# Shaping a minibinder for an E. coli diguanylate cyclase

Our target is a diguanylate cyclase from Escherichia coli, an enzyme of the family that makes the bacterial messenger cyclic di-GMP. The site is the edge of a beta sheet, with helices on either side and a cluster of charged residues at one end.

Here is the target: MIKKTTEIDAILLNLNKAIDAHYQWLVSMFHSVVARDASKPEITDNHSYGLCQFGRWIDHLGPLDNDELPYVRLMDSAHQHMHNCGRELMLAIVENHWQDAHFDAFQEGLLSFTSALTDYKIYLLTIRSNMDVLTGLPGRRVLDESFDHQLRNAEPLNLYLMLLDIDRFKLVNDTYGHLIGDVVLRTLATYLASWTRDYETVYRYGGEEFIIIVKAANDEEACRAGVRICQLVDNHAIHTF

And here is our starting minibinder: MSIIYVFPFDDDDDDDEEDEPKPVYVLKSGGPYVALTGVTSKEQLRKLLDRIAKLLKELQEEER

Folding the sequences together gives this model.
């Protein structure tokens, strides 16, 4: 399943919040060192990674596709490791038995977490840059780059390509102007995105061409999905005056 | 609603004349045409999209 632009933007916002929260967490650690106070649970609790905003957010992150799962799992494990290293460093400082190895481990944990966040952010930004500006749907490039992965993830089902082309769209633009044509495209895109199921993904492939990738066991099932989409389009006709 | 079975068109730009035909299911119910076919590889994807797009344009013009 390919994420919508709005979903990507929401995740990017939460990644930025996580970075800010961990800068605040680092300042809190520094303050605890100066005050010689190891009492803050967000630093020294055995499960401190579950107490912070990022830990809660990642635990409640919505359904993940196979493309993003490795990124999310790496962020989660690196986050937990960073907190564990931070706790061990703080306790060693307060108990006056710290070693350079404690600082080295924490630094590596922090850098690994930051790298995992950055990698996921770059992945999301790359997908977002390939989204169609008018409709918010993924474009041709997204389909091309994700196709092999979708084919593997469909097994034991087959992939079907459904091409939908707006009849007489050039006439709509010539008669009513490009602003009305854009409304038609956005309206159709919104309908297609709302009518497709978890195993159906919509792309804007050209100016007036939409593609739906359908996962189905056989041609009969795929054709039933096609008939359903056709009927929904007919029932919600886009008016052209 | 009508379903029309259509084999892939010959592509005069293709070097491979031996491509196995794939069924293309064309659906029409008063609005846009919808064409549907199975896809098994990335190389096939681009060829099928080009052929299907040409088919739909021809069917739309034929109704005129």
């Amino acid at each position: 399943m390919i994420k919508k632009t709005t979903e990507i933007d929401a995740i990017l916002l939460n990644l930025n919040k996580a970075i800010d929260a961990h800068y605040q967490w680092l300042v809190s650690m520094f303050h605890s060192v100066v005050a010689r106070d190891a009492s803050k649970p967000e630093i020294t609790d055995n499960h401190s990674y579950g107490l912070c905003q990022f830990g809660r957010w990642i635990d409640h992150l919505g359904p993940l596709d196979n493309d993003e799962l490795p990124y999310v799992r790496l962020m989660d494990s690196a986050h937990q490791h960073m907190h564990n290293c931070g706790r061990e460093l703080m306790l060693a400082i307060v108990e006056n038995h710290w070693q350079d190895a404690h600082f080295d481990a924490f630094q590596e944990g922090l850098l690994s977490f930051t790298s995992a966040l950055t990698d996921y952010k770059i992945y999301l930004l790359t997908i977002r840059s390939n989204m169609d500006v008018l409709t918010g749907l993924p474009g041709r490039r997204v389909l091309d780059e994700s196709f092999d992965h979708q084919l593997r993830n469909a097994e034991p089902l087959n992939l079907y390509l459904m091409l939908l082309d707006i009849d007489r769209f050039k006439l709509v633009n010539d008669t009513y102007g490009h602003l009305i044509g854009d409304v038609v495209l956005r309206t159709l895109a919104t309908y297609l995105a709302s009518w497709t199921r978890d195993y159906e993904t919509v792309y804007r492939y050209g100016g007036e061409e939409f593609i739906i990738i359908v996962k189905a066991a056989n041609d009969e099932e795929a054709c039933r999905a096609g008939v359903r989409i056709c009927q929904l389009v007919d029932n919600h006709a886009i008016h052209t005056f | 609603m009508s379903i029309i079975y259509v084999f892939p068109f010959d592509d005069d730009d293709d070097d491979d004349e031996e491509d196995e035909p794939k069924p293309v299911y064309v659906l029409k119910s008063g609005g846009p045409y919808v064409a549907l076919t199975g896809v098994t590889s990335k190389e096939q994807l681009r060829k099928l999209l080009d052929r299907i797009a040409k088919l739909l344009k021809e069917l739309q013009e034929e109704e005129r």

All the structures and binding effects we discuss are predicted by computer, and none is measured at the bench.

The binder has 64 residues, so any higher residue number belongs to the target. Its third strand pairs with the target strand carrying Leu161 and Leu163. Its second strand lies against the target helix around Cys223 and Cys230, while its own helix runs from Phe147 toward Asp167. Each trial makes swaps in the best design so far, which we call the working design.

## Trial 1: T37Y, K42H, R64I

With T37Y, K42H and R64I, the binder underperforms the start in silico. Beforehand, Thr37 pairs its backbone with Leu161, Lys42 in the helix hydrogen-bonds to the backbone of Asp144, and the terminal Arg64 forms a salt bridge with Asp167. The variant cannot be placed reliably on the target, so we cannot say which swap is responsible.

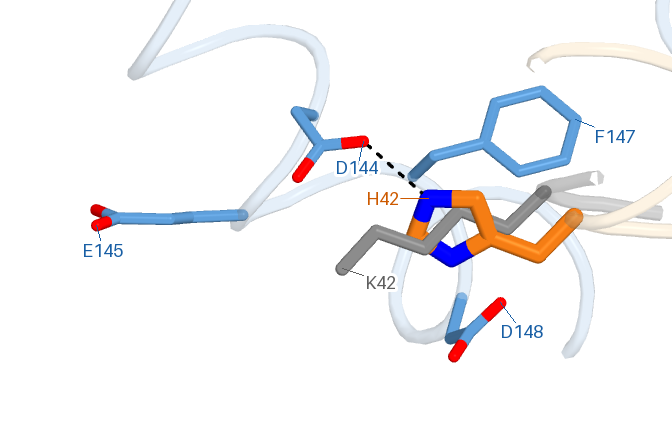
K42H near Asp144, Phe147 and Asp148, with the old side chain gray, the new one orange and target residues blue. The close-ups each come from a single predicted structure, whose polar contacts are dashed; the text goes by what most predictions agree on, which may be fewer bonds.

## Trial 2: S41V, Q60R

The pair S41V and Q60R is predicted to diminish binding. Ser41, in a loop, only grazes Phe147 and Leu151, and Gln60, in the helix, only grazes Asp165 through Asp167. Arginine near two aspartates sounds attractive, but no trustworthy complex emerges, and the old contacts don't explain the loss.

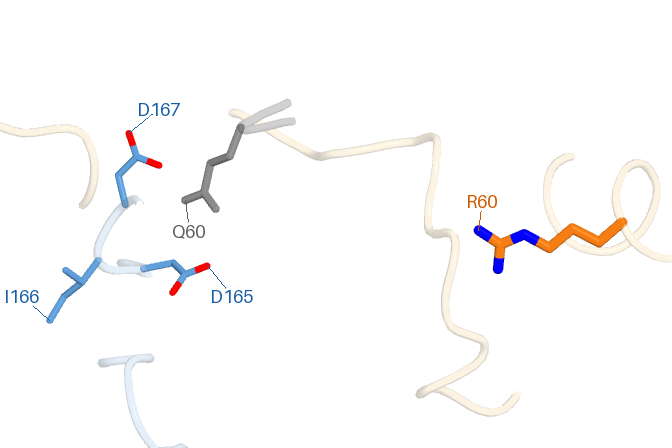
Q60R, laid onto the earlier design's pose, beside the target's Asp165, Ile166 and Asp167.

## Trial 3: Y33W, G38K

Y33W and G38K together outperform the start in silico by a wide margin. Both positions are on the pairing strand and previously made little contact. Now Trp33 forms a backbone hydrogen bond with Asp165 and rests against Asp167, while Lys38 lies along Asn158 and Tyr160. The binder's Gln60 also gains a hydrogen bond to Asp165.

The larger side chains plausibly secure both ends of the strand, though we cannot divide the credit. This becomes the working design.

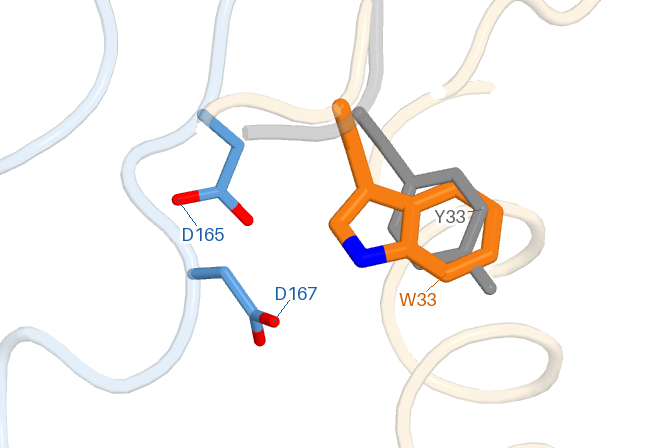
Y33W with the target's Asp165 and Asp167.

## Trial 4: P32V

On its own, P32V is predicted to boost binding greatly. At the start of the pairing strand, Pro32 touches Leu164 and Val233, and valine keeps only Val233. But look at its neighbours: Gly31 gains a backbone hydrogen bond with Asp167, and Trp33 now hydrogen-bonds to that residue too.

Proline constrains the backbone, whereas valine favors an extended strand, so the swap probably lets the pairing run further. We carry it forward.

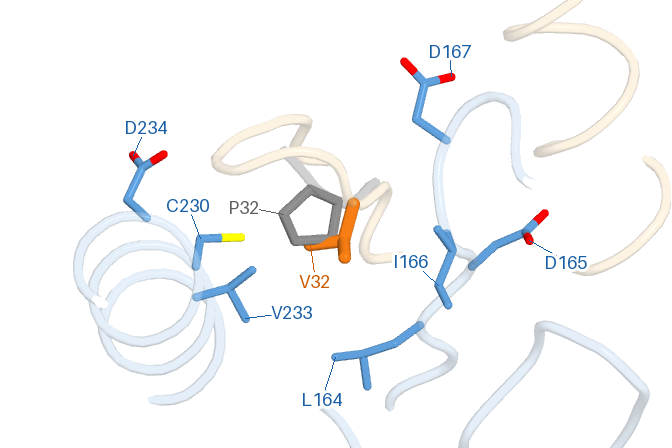
P32V among the target's Leu164, Asp167 and Val233.

## Trial 5: M1S, L49A

M1S with L49A leaves predicted binding about the same. The binder's first residue loses its contact with Cys223. In the helix, Leu49 reaches Leu161, Tyr205 and Ile211, while alanine reaches only Tyr205. These hydrophobic contacts seem dispensable here, but with no gain, the working design stays as it is.

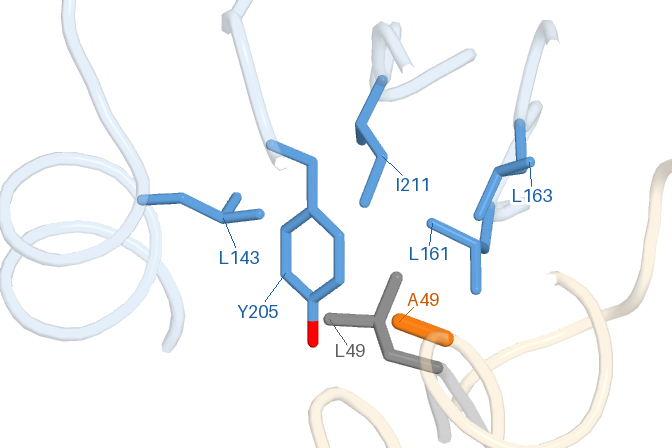
L49A facing the target's Leu161, Tyr205 and Ile211.

## Trial 6: T37W, S41V

Combine T37W with S41V, and the variant badly underperforms in silico. In the working design, Thr37 both pairs with Leu161 and nestles against it, while Ser41 is peripheral. The variant has no dependable placement. Tryptophan may crowd the paired strands, but S41V has now appeared in two losing variants, so either swap could matter.

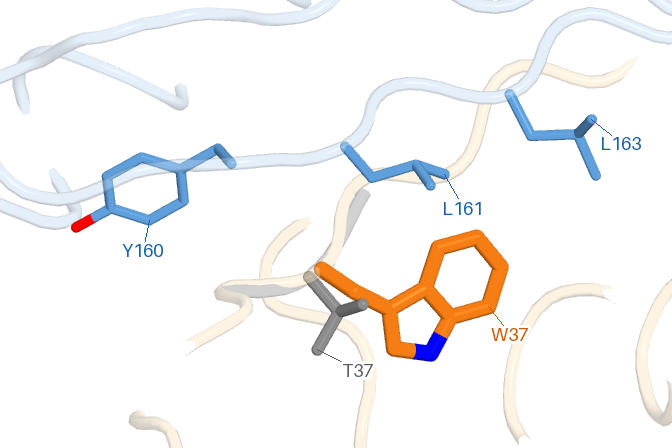
T37W beside the target's Tyr160, Leu161 and Leu163.

## Trial 7: S41F, I52V

For S41F and I52V, the prediction is diminished binding. Phe41 makes as little contact as serine, and Val52, in the helix, still meets Leu163. Elsewhere, the binder's Leu45 loses Leu161, and Lys57 loses a salt bridge to Asp165. That suggests a shift in the helix, which either swap might cause.

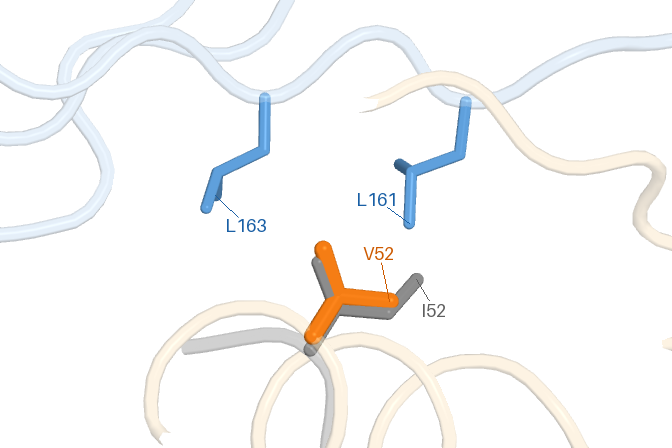
I52V next to the target's Leu161 and Leu163.

## Trial 8: L49E, L56P

L49E and L56P are predicted to diminish binding sharply. The two leucines sit on a largely hydrophobic patch, Leu49 against Leu161, Tyr205 and Ile211, and Leu56 against Leu163. Without a credible model of the new complex, we can only reason from chemistry: glutamate would bring charge into that patch, and proline would disrupt the helix.

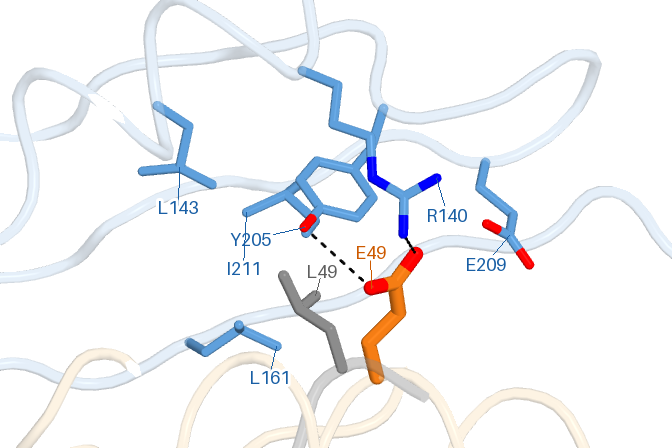
L49E amid the target's Leu161, Tyr205, Glu209 and Ile211.

## Trial 9: I52W

The single swap I52W heavily underperforms the working design in silico. Isoleucine contacts Leu163, and tryptophan contacts both Leu163 and Leu161. Yet the binder's Thr37 stops packing against Leu161, and Asp50 loses its hydrogen bond to Tyr205. Although Val39 and Leu48 gain contacts, the big ring probably disturbs how the helix sits. Touching more of the target need not mean fitting it better.

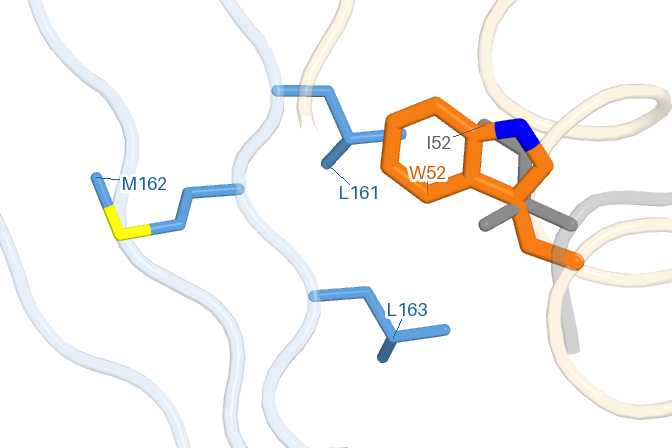
I52W against the target's Leu161, Met162 and Leu163.

## Trial 10: G31W, W33F

G31W plus W33F performs on a par with the working design in silico. Trp31, in the loop, keeps the backbone bond to Asp167 and adds contact with Val233 and Ile238. Phe33 keeps its pairing with Asp165 but, lacking tryptophan's ring nitrogen, loses the hydrogen bond to Asp167. A gain and a loss may cancel, or both may be minor. We keep neither swap.

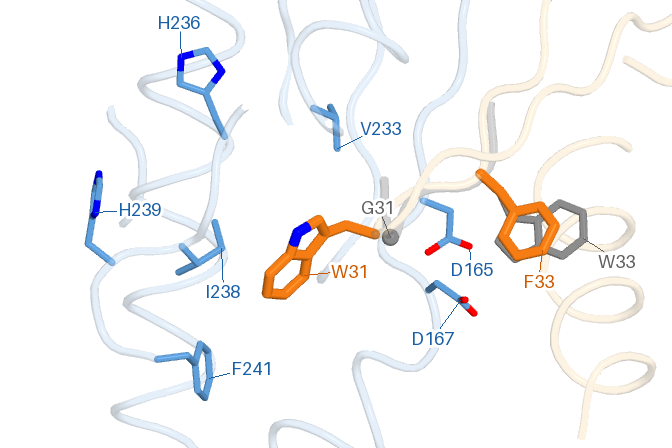
G31W and W33F with the target's Asp165, Asp167, Val233 and Ile238.

## Trial 11: G30N, L49A, R64Q

Together, G30N, L49A and R64Q are predicted to boost binding. Asn30 keeps the loop's backbone hydrogen bond to Asp234, Ala49 again touches only Tyr205, and Gln64 gives up a marginal contact with Arg168. The gains lie near the loop: Leu27 meets Gly226, Ser29 meets Val233, and Val32 meets Leu164. Meanwhile, Leu36, Leu45 and Leu56 shed some packing.

Asparagine may steady the loop, and removing Arg64 may ease repulsion from Arg168, but neither effect is isolated. All three swaps enter the working design.

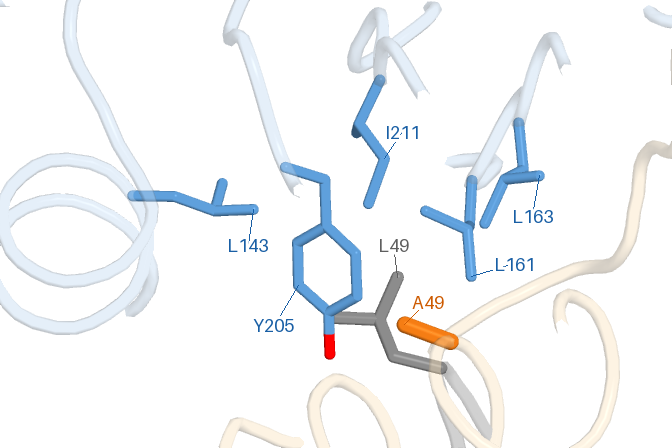
L49A with the target's Leu161, Leu163, Tyr205 and Ile211.

## Trial 12: T37V

T37V makes no appreciable difference to predicted binding. Valine has nearly the shape of threonine and preserves both the backbone bond and the packing with Leu161. The hydroxyl therefore appears unnecessary at this strand position. The working design retains threonine.

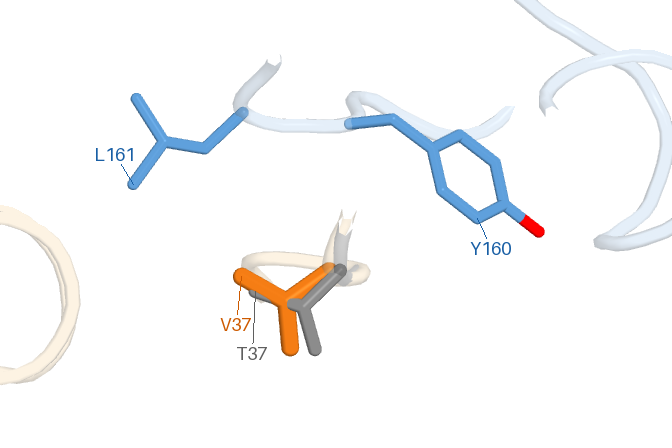
T37V beside the target's Tyr160 and Leu161.

## Trial 13: V34I, T40K, S41T

With V34I, T40K and S41T, predicted binding holds roughly level. On the pairing strand, Ile34 keeps valine's contacts with Met162, Leu164 and Cys230 and adds Ile229, so this pocket seems to have room for another carbon. Loop positions 40 and 41 stay at the fringe, near Leu151. None of these swaps goes forward.

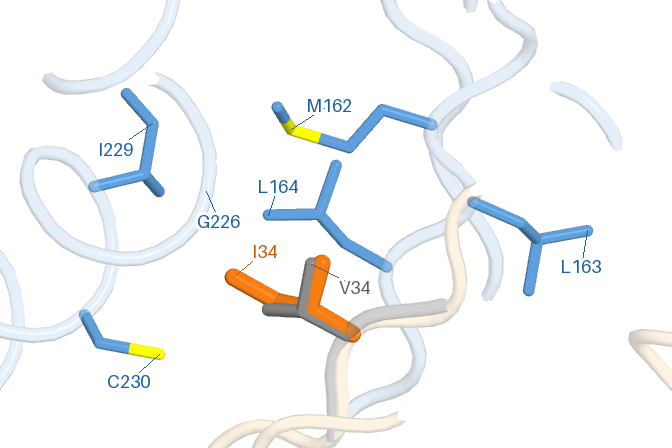
V34I among the target's Met162, Leu164, Ile229 and Cys230.

## Trial 14: L27E, K57R

The variant carrying L27E and K57R underperforms severely in silico. Leu27, on the second strand, covers Gly226, Val227 and Cys230. Glutamate retains only Cys230, and nearby Tyr25 loses its hold on Asp219. In the binder's helix, Lys57 bridges to Asp165 and Glu208, whereas arginine turns to Glu209.

A charge probably suits the nonpolar face of the target helix poorly, though the rerouted salt bridges could also contribute.

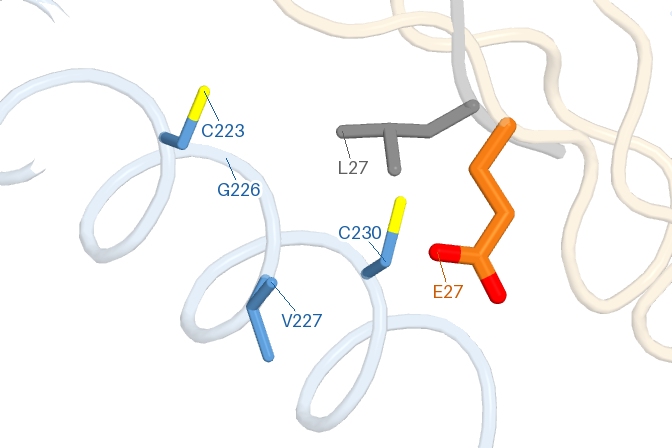
L27E over the target's Cys223, Gly226, Val227 and Cys230.

## Trial 15: T37I, K38P, A53S

T37I, K38P and A53S are predicted to diminish binding. Ile37 preserves the contacts with Leu161, and Ser53 adds a hydrogen bond from the helix to Glu209, which alanine only brushes. Pro38 keeps Tyr160 but loses Asn158. Proline in the pairing strand is a reasonable suspect, although it is never tested alone at this position.

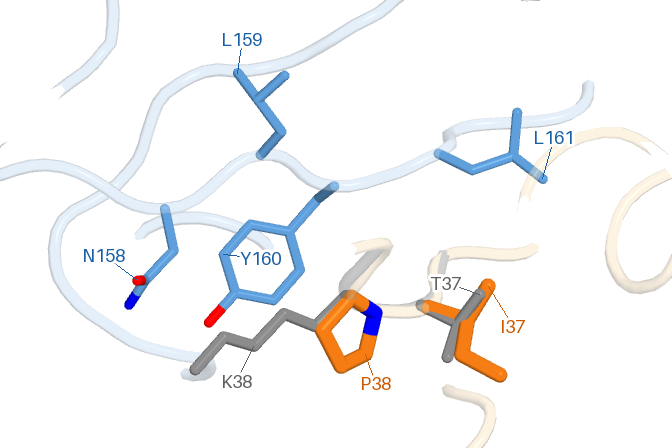
T37I and K38P along the target's Asn158 through Leu161.

## Trial 16: T37V, S41T

Pairing T37V with S41T roughly matches the working design in silico. Val37 again holds Leu161 as threonine does, and Thr41, like serine, hardly reaches the target. Both swaps are conservative and appear tolerated, but neither is adopted.

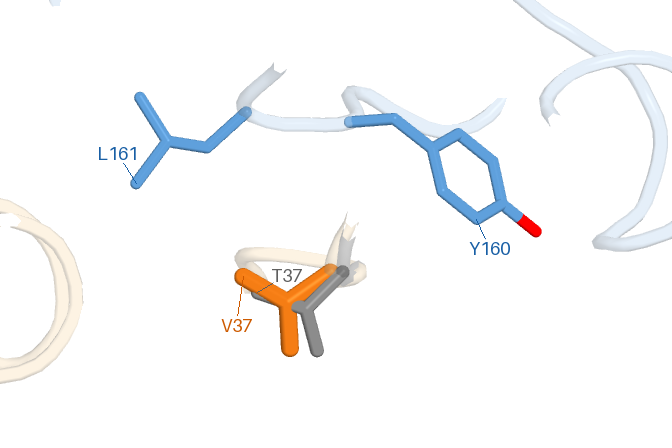
T37V with Tyr160 and Leu161 of the target.

## Trial 17: G31L, T37V

Predicted binding is essentially unchanged by G31L and T37V. Leu31 retains the backbone bond to Asp167 and adds Val233 and Ile238, while Val37 behaves as before. However, the binder's Ser29 loses Val233 and Val32 loses Leu164, so the leucine may simply trade one local contact for another. The working design stands.

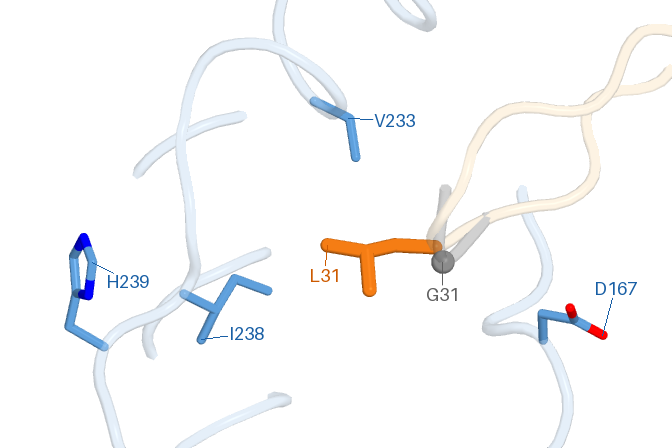
G31L near the target's Asp167, Val233 and Ile238.

## Trial 18: S29W, N30R, Q60N

S29W, N30R and Q60N underperform the working design in silico. On the second strand, Trp29 keeps Cys230 and exchanges Val233 for Gln231 and Asp234. Arg30 forms a salt bridge with Asp234 in place of the backbone hydrogen bond. Asn60, one carbon shorter than glutamine, loses the hydrogen bonds to Asp165 and the backbone of Arg168. The lost bonds may outweigh the new contacts, but we cannot single out one swap.

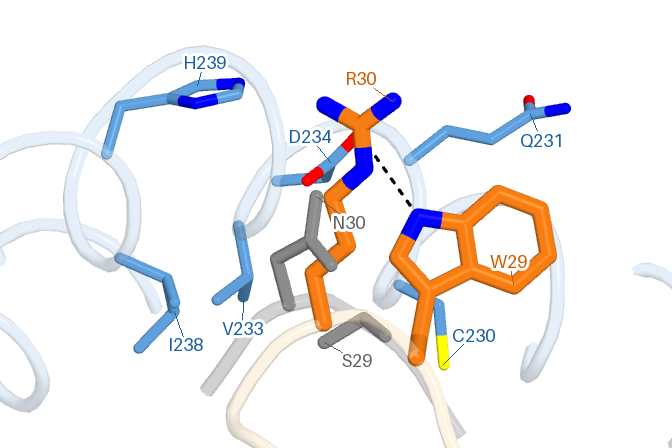
S29W and N30R by the target's Cys230, Gln231, Val233 and Asp234.

## What this target wants from a binder

The best design is the one from trial 11, which carries G30N, P32V, Y33W, G38K, L49A and R64Q. It far outperforms the start in silico, and its interface is predicted with confidence.

Here is its sequence: MSIIYVFPFDDDDDDDEEDEPKPVYVLKSNGVWVALTKVTSKEQLRKLADRIAKLLKELQEEEQ

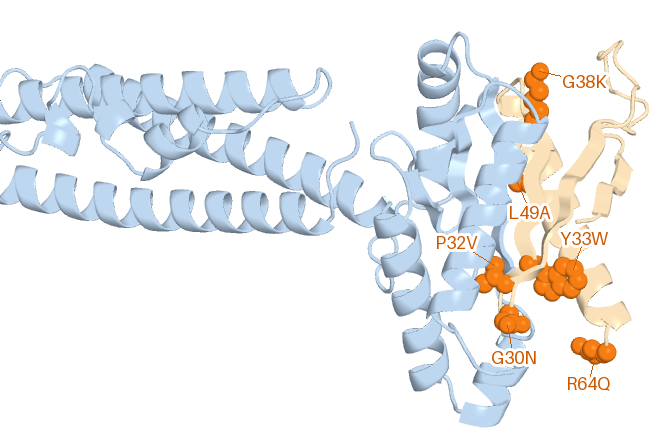
The whole final complex, with the target pale blue, the binder pale orange and the side chains that differ from the start as orange spheres.

Above all, the predictions favor extended backbone pairing along the target's sheet edge, with binder positions 31, 33, 35, 37 and 39 bonded to Asp167, Asp165, Leu163, Leu161 and Leu159. Both large gains come from this stretch: valine replacing proline at 32, and tryptophan at 33 together with lysine at 38. Position 34 suits valine or isoleucine, and 37 suits a compact threonine or valine.

On either side of that strand, the predictions favor fitted hydrophobic side chains: Tyr25 and Leu27 on the target helix, Leu45 by Leu143 and Phe147, and Ile52 on Leu163. Alanine is enough at 49. At the charged end, they favor the long polar reach of Lys57 and Gln60 toward Asp165.

The clearest thing to avoid is tryptophan's bulk at 52. Less certainly, because the swaps come in combinations, the predictions disfavor aromatic rings at 37, glutamate at 27 or 49, and proline at 38 or 56. Extra contact at 31 or 34 brings no net predicted gain in the variants tried. What the predictions favor is a well-paired strand, with side chains that fit around it without displacing their neighbours.